Biochemist: How does a nanobody grip a site where exposed hydrophobic side chains and an open strand edge lie beside a highly charged helix? The target is bacterial ribosome-binding factor A.

Target sequence: MKRQRLDKIDRLIQRELARIVREDLKDPRLGFVTITRVETTADLNYAKVHVGCIGDRHQAKQSLLALESAKRFLRGELGEAVDLRHTPELQFVEDRSAEKAIAVTHLIDEVVKERPGE

Starting nanobody: EVQLVESGGGLVQAGGFLRLSCELRGSTLSDKPVAWFRQAPGKEREFVAGMRYNAAYTEFVKGRFTISRDNAKSTVYLQMSSLKPEDTAIYFCARSDGLVGFVGPEYFDYWGRGTQVTVSS

In silico complex, binder last:
């Protein structure tokens, strides 16, 4: 499959999966999240779904458990929402780069300020 | 129809306190996600705190801000303490019709006009 086609599939899955999770998933363990990236294999067998989570480590873990518990349901809903020859199996992984990038930036700024001022 | 009305903003010295209020008119809070966002000049609107069943906070405000809600008054609060000049921004209240909290502004259906918070050093 061409890379441009695969990129379009990734964005389609990201958009539709976000809508399905937001509208249909009623799991109280799921906190405040965002889907940051989808990486689908060229054979459409698997899609890795990167999820940014707000909150402490416990809240983030609970959000990922909620998504993993629902992955059969979510795949079913995704298959009805997208026009693909095969709906990929979903694997949810935490994307710490959004929070880590913010946290690392704050850490770097604080270190720089302390060192020059001392 | 559905309106969010913020209040409680103002000018405060660093280390100070403010309590923001957001009244929902034309609907009830129910169990829908509610959140506070903020926007500093020249920056994008960013998530600060949200609540559905539990409260969630960005790392920048954790331990200093508390989100709460009073469903009987259809009101959301943001209690702000240990304020820093970096907290200076317009603060917006937002509500989603979704079942799950998503952090992007695009996932919120109703917005207040915002209330200015200015923290002087």
């Amino acid at each position: 499959m061409k890379r441009q086609r695969l990129d379009k599939i990734d964005r389609l899955i990201q958009r539709e999966l976000a809508r399905i999770v937001r509208e249909d998933l009623k799991d109280p363990r799921l906190g405040f999240v965002t889907i940051t990236r989808v990486e689908t294999t060229a054979d459409l067998n698997y899609a890795k779904v990167h999820v940014g989570c707000i909150g402490d480590r416990h809240q983030a873990k609970q959000s990922l458990l909620a998504l993993e518990s629902a992955k059969r349901f979510l795949r079913g809903e995704l298959g009805e929402a997208v026009d693909l020859r095969h709906t990929p199996e979903l694997q949810f992984v935490e994307d710490r780069s959004a929070e880590k990038a913010i946290a690392v930036t704050h850490l770097i700024d604080e270190v720089v300020k302390e060192r020059p001022g001392e | 129809e559905v309106q969010l009305v913020e209040s409680g903003g103002g000018l405060v010295q660093a280390g100070g306190f403010l309590r923001l209020s957001c009244e929902l008119r034309g609907s009830t809070l129910s169990d829908k996600p509610v959140a506070w966002f903020r926007q500093a000049p020249g920056k994008e609107r960013e998530f600060v705190a949200g609540m559905r069943y539990n409260a969630a906070y960005t790392e920048f405000v954790k331990g200093r801000f508390t989100i709460s809600r009073d469903n009987a008054k259809s009101t959301v609060y943001l209690q702000m303490s240990s304020l820093k000049p970096e907290d200076t921004a317009i603060y917006f209240c937002a509500r989603s019709d979704g079942l799950v909290g998503f952090v992007g502004p695009e996932y919120f259906d109703y917005w207040g006009r915002g209330t200015q918070v200015t923290v002087s050093s």

Structural biologist: Mostly through CDR3. Numbering each chain sequentially, binder G101 and V103 pair with the backbone of target V33, binder F102 lies between helix and strand, and binder D109 forms a salt bridge with target R22. All structures and binding effects here are computed rather than measured, and may be mistaken.

Biochemist: What does M51W+V100A+Y107H do?

Structural biologist: The modelled interaction gets stronger, making this the current lead. In CDR3, A100 gives up packing against target R22 and L30 but still touches V21 and hydrogen-bonds to R22's backbone. H107 keeps target R22 and loses A18. In CDR2, W51 only grazes target F32, as methionine does, while binder R52 settles against that ring. No single edit can take the credit.

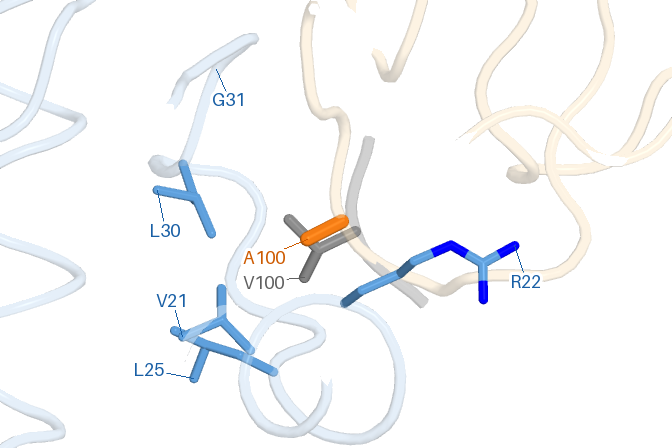
V100A near target V21, R22 and L30, with the old side chain gray, the new one orange and target residues blue. The close-ups each come from a single predicted structure, whose polar contacts are dashed; some don't hold up in repeat predictions, and the text doesn't count them.

Biochemist: And W51M+A100V+P105A?

Structural biologist: It is expected to hurt badly. The pose shifts, V100 reaches target L30 but loses the backbone bond to R22, and CDR3's A105 lacks proline's contact with target H106. Valine makes that bond in the starting design, so its bulk alone seems an incomplete explanation.

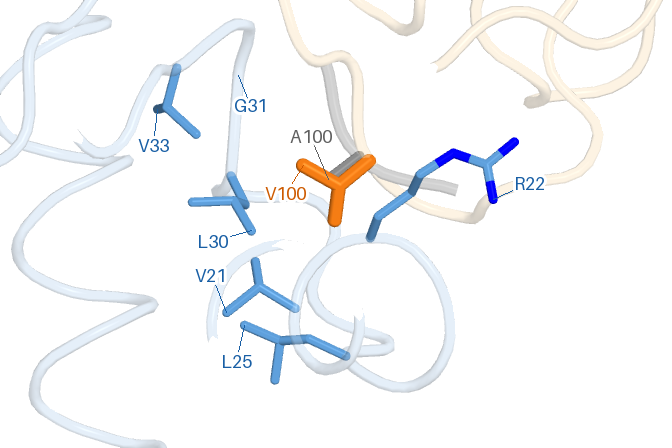
A100V beside target V21, R22 and L30.

Biochemist: What about G98F+A100S in CDR3?

Structural biologist: The modelled interaction gets much weaker. F98 rests on target R22 and E23, and S100 hydrogen-bonds to the backbone of target V21 and L25. But the pose moves, and binder positions 96, 99 and 100 lose their hydrogen bonds to target R22, which probably outweighs the gains.

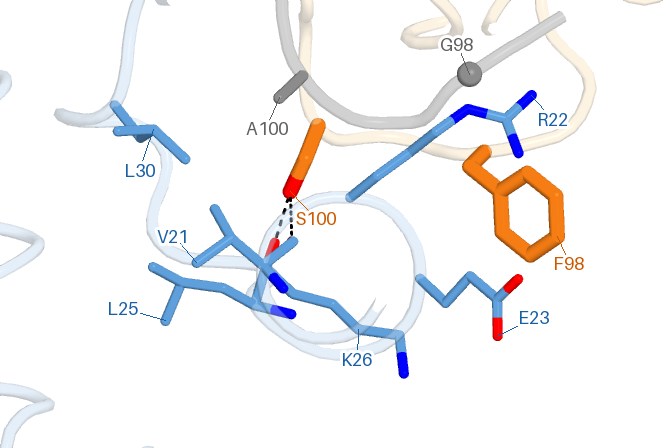
G98F+A100S with target V21, R22, E23 and L25.

Biochemist: How does G50E+F102I+F108E fare?

Structural biologist: Predicted binding falls sharply, and no reliable pose emerges. In the current lead, F102 spans target A18, V21, R22, V33 and T34, a surface isoleucine may cover poorly. The glutamates would also bring charge near target F32, so the cause is uncertain.

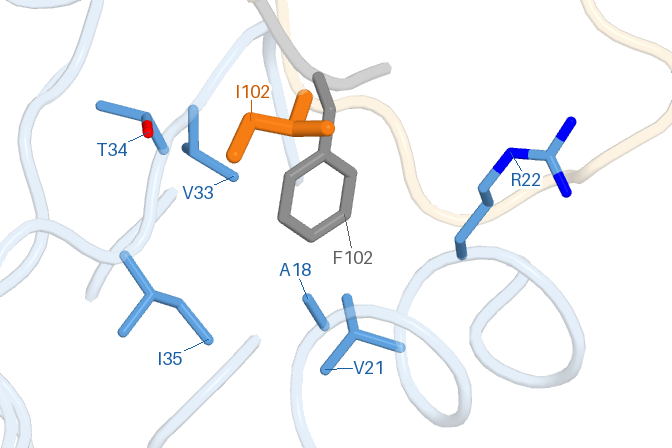
F102I laid onto the current lead's pose, with target A18, V21, R22, V33 and T34.

Biochemist: And G50M+P105A+F108I?

Structural biologist: This too is expected to hurt greatly, leaving no trustworthy pose to interpret. In the current lead, G50 and F108 skim target F32, and P105 meets target H106. Changing them might disturb how CDR3 sits against the nanobody's body.

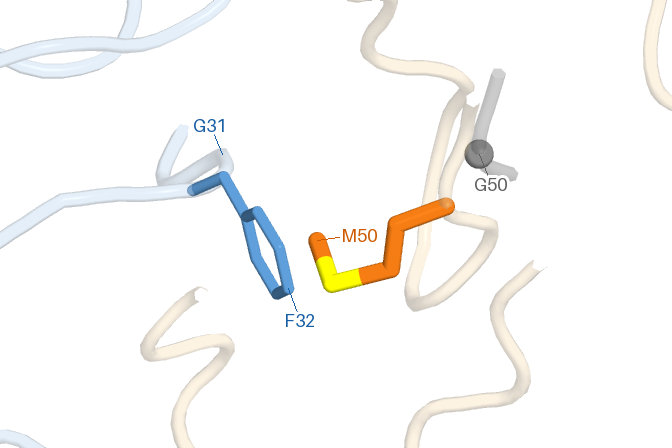
G50M near target G31 and F32.

Biochemist: What happens with Y53F+A55V in CDR2?

Structural biologist: The modelled interaction weakens. F53 still rests on target P28, and V55 keeps its backbone hydrogen bond to target Q59. Binder R52 and A56 even gain contacts with target K26 and F32, respectively, so the contacts don't explain the result.

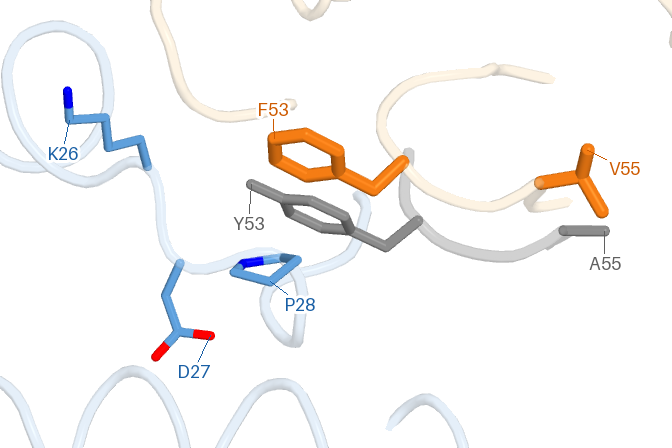
Y53F+A55V with target K26, D27 and P28.

Biochemist: What about A56Y+G101L?

Structural biologist: That pair is expected to hurt. CDR2's Y56 extends beyond target I54 to G31, F32 and Q59, while L101 keeps its strand pairing and also covers target G31 and F32. Binder R52 loses its hold on target D27, L30 and F32, suggesting that the larger side chains crowd it out.

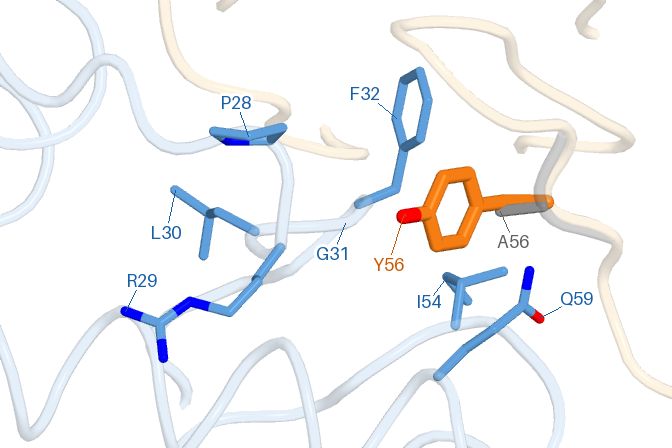
A56Y with target G31, F32, I54 and Q59, the old binder laid onto the new pose.

Biochemist: And P105Q+D109Y?

Structural biologist: The modelled interaction is far weaker. Neither new CDR3 residue holds a stable contact, so the packing against target H106 and the salt bridge to target R22 disappear. Binder S96 also loses its bond to that arginine. Removing the countercharge is a plausible cause, though losing proline may matter too.

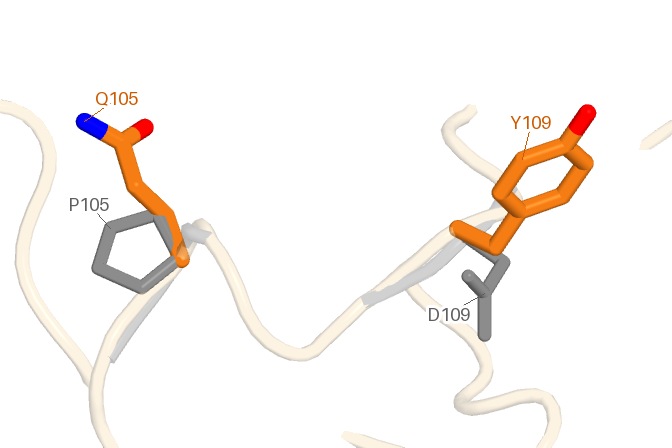
P105Q+D109Y, the old binder laid onto the new pose, with no target residue close enough to draw.

Biochemist: What does N54R+T58V do?

Structural biologist: It is expected to help, and this design becomes the current lead. In CDR2, N54 only brushes target Q59, whereas R54 hydrogen-bonds to the backbone of target P28. Binder R52 adds a bond to target K26's backbone, and position 58 stays marginal to target I54. Arginine's reach may contribute, but the edits aren't separated.

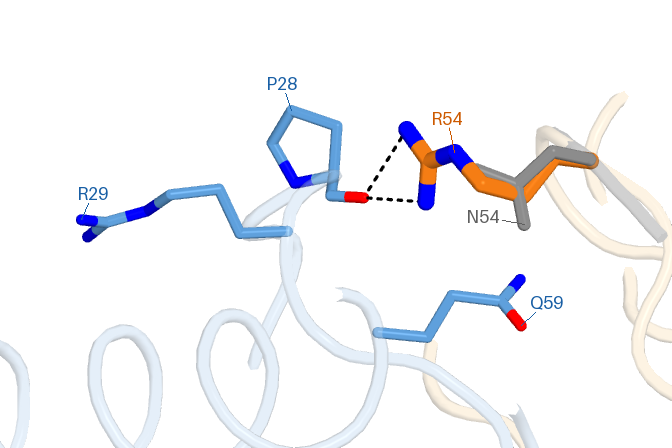
N54R with target P28, R29 and Q59.

Biochemist: How about D97E+A100E+H107E?

Structural biologist: The modelled interaction gets much weaker. E107 gains a salt bridge with target R22, and position 97 remains peripheral. E100, however, pushes against target L25 and L30 and bonds to D27's backbone, while binder R52 loses its bond to target K26. Partly burying a carboxylate may cost more than the new bonds repay.

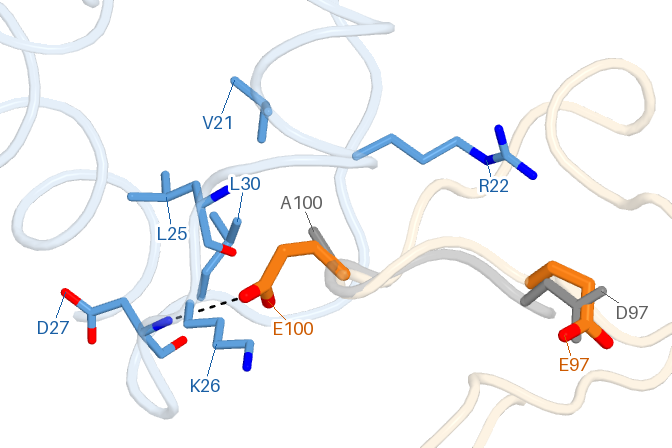
D97E+A100E with target R22, L25, D27 and L30.

Biochemist: And R52Q+F108Y?

Structural biologist: Here the modelled interaction strengthens, and both edits join the current lead. Q52 stays against target F32 but drops arginine's hydrogen bonds to the backbone of target L25, K26, D27 and L30. Y108, like phenylalanine, hardly meets target F32, while binder L99 gains target L25. The contacts offer no clear explanation; perhaps glutamine is cheaper to bury than arginine.

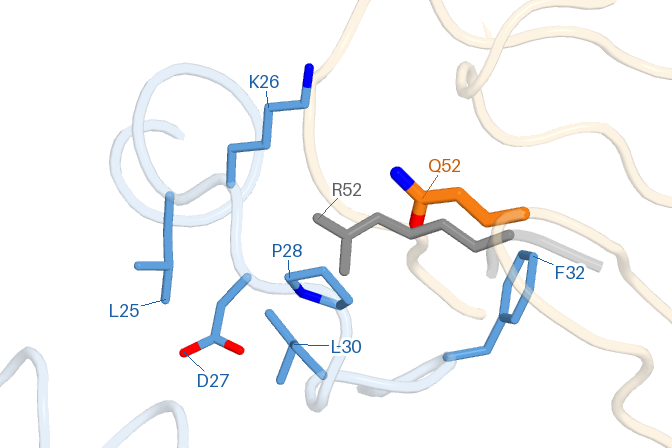
R52Q beside target L25, K26, D27, L30 and F32.

Biochemist: What comes of W51F+L99Q?

Structural biologist: Predicted binding is about the same, so the current lead stays. Position 51 still just grazes target F32. Q99 loses target L25 but keeps the backbone bond to R22 and lies along E23, D24 and K26, a polar surface that plausibly accepts glutamine.

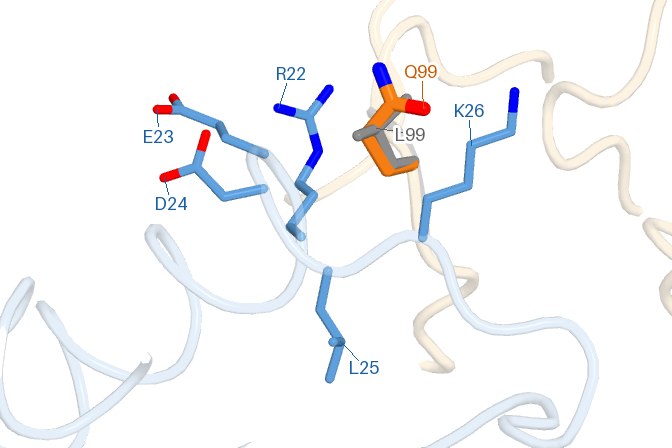
L99Q along target R22, E23, D24, L25 and K26.

Biochemist: And R54A+H107D?

Structural biologist: Little change is expected, and neither edit is kept. A54 loses the bond to target P28, and D107 touches target R22 without histidine's backbone hydrogen bond. Binder A55 and F102 regain target Q59 and T34, respectively, which may compensate.

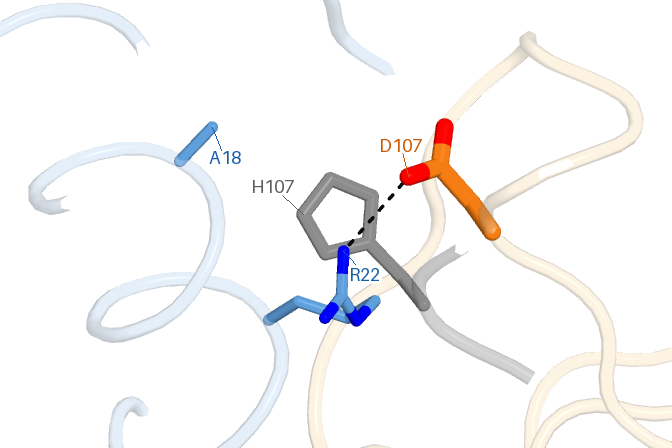
H107D near target A18 and R22.

Biochemist: What about A100L+D109Y?

Structural biologist: It is expected to hurt severely, with no dependable pose. Leucine may crowd the spot where A100 meets target V21, and tyrosine cannot replace D109's salt bridge to target R22. Either could be responsible.

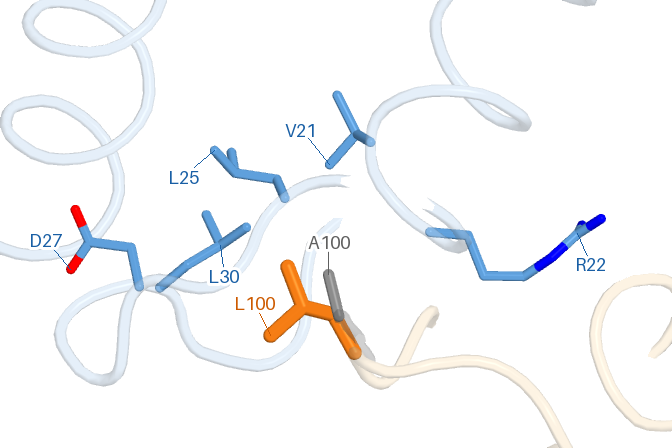
A100L with target V21, R22, L25 and L30.

Biochemist: How does Y53H+G101R do?

Structural biologist: The modelled interaction weakens greatly. H53 loses tyrosine's contact with target P28. R101 keeps its strand pairing, bonds to target L30's backbone and covers G31 and F32, but CDR1's D31 loses its salt bridge to target K26. As with leucine, bulk at binder position 101 may disturb its neighbours.

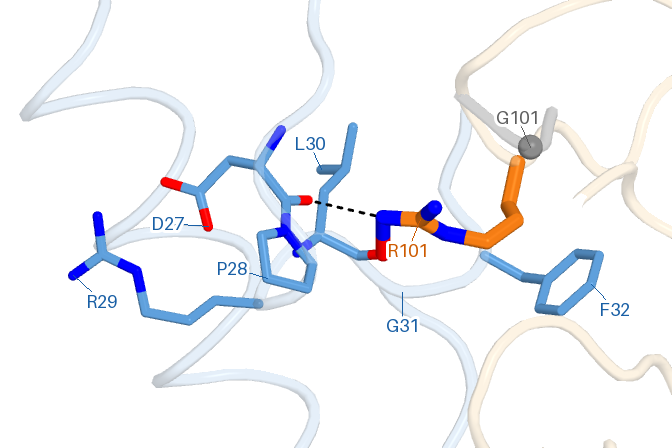
G101R beside target L30, G31 and F32.

Biochemist: And W51R+H107V?

Structural biologist: Those edits are expected to hurt. R51 remains at the fringe of target F32, and V107 keeps both the packing and the backbone hydrogen bond with target R22. The contacts leave this loss unexplained.

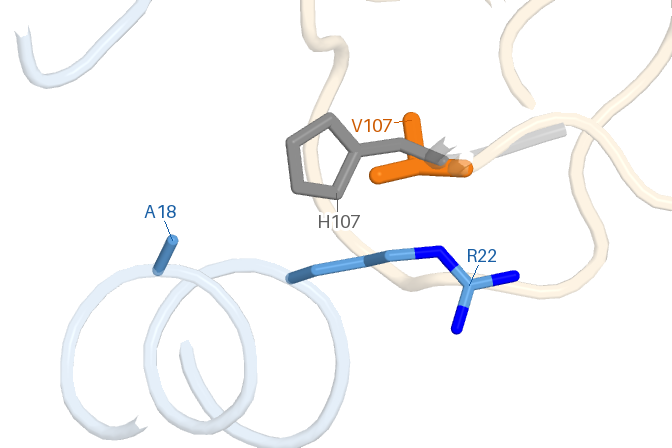
H107V near target A18 and R22.

Biochemist: Which design comes out best overall?

Structural biologist: The one carrying M51W+R52Q+N54R+T58V+V100A+Y107H+F108Y, whose modelled interaction is far stronger than the starting design's.

Its sequence: EVQLVESGGGLVQAGGFLRLSCELRGSTLSDKPVAWFRQAPGKEREFVAGWQYRAAYVEFVKGRFTISRDNAKSTVYLQMSSLKPEDTAIYFCARSDGLAGFVGPEHYDYWGRGTQVTVSS

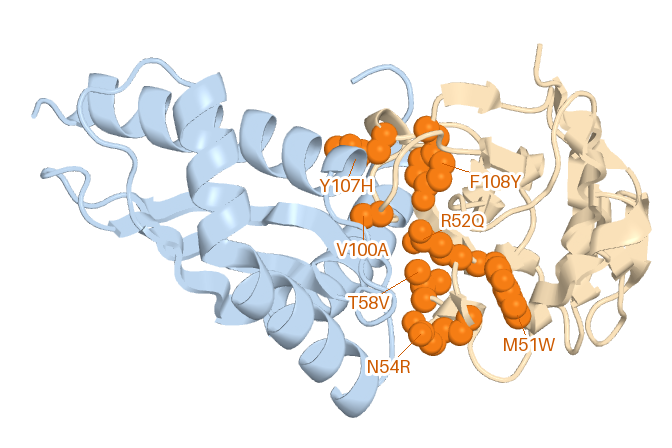
The whole final complex, target pale blue and binder pale orange, with side chains that differ from the start as orange spheres.

Biochemist: So what does this target want from a binder?

Structural biologist: The predictions favor a CDR3 that surrounds target R22, with a carboxylate at binder 109, a hydroxyl at 96 and backbone hydrogen bonds from 99, 100 and 107. They favor binder G101 and V103 pairing with target V33, and an aromatic ring at binder 102 between helix and strand. Around that core, binder P33, F47, Q52 and A56 cover target F32, and binder Y53 rests on target P28. Binder positions 54, 99 and 107 appear to allow some variety.

They also favor keeping the binder small at A100, G101, G50 and A56, and retaining P105, though that evidence comes from combined edits. Avoid bulk or charge at binder 100 and 101, and avoid trading the network around target R22 for extra contacts elsewhere.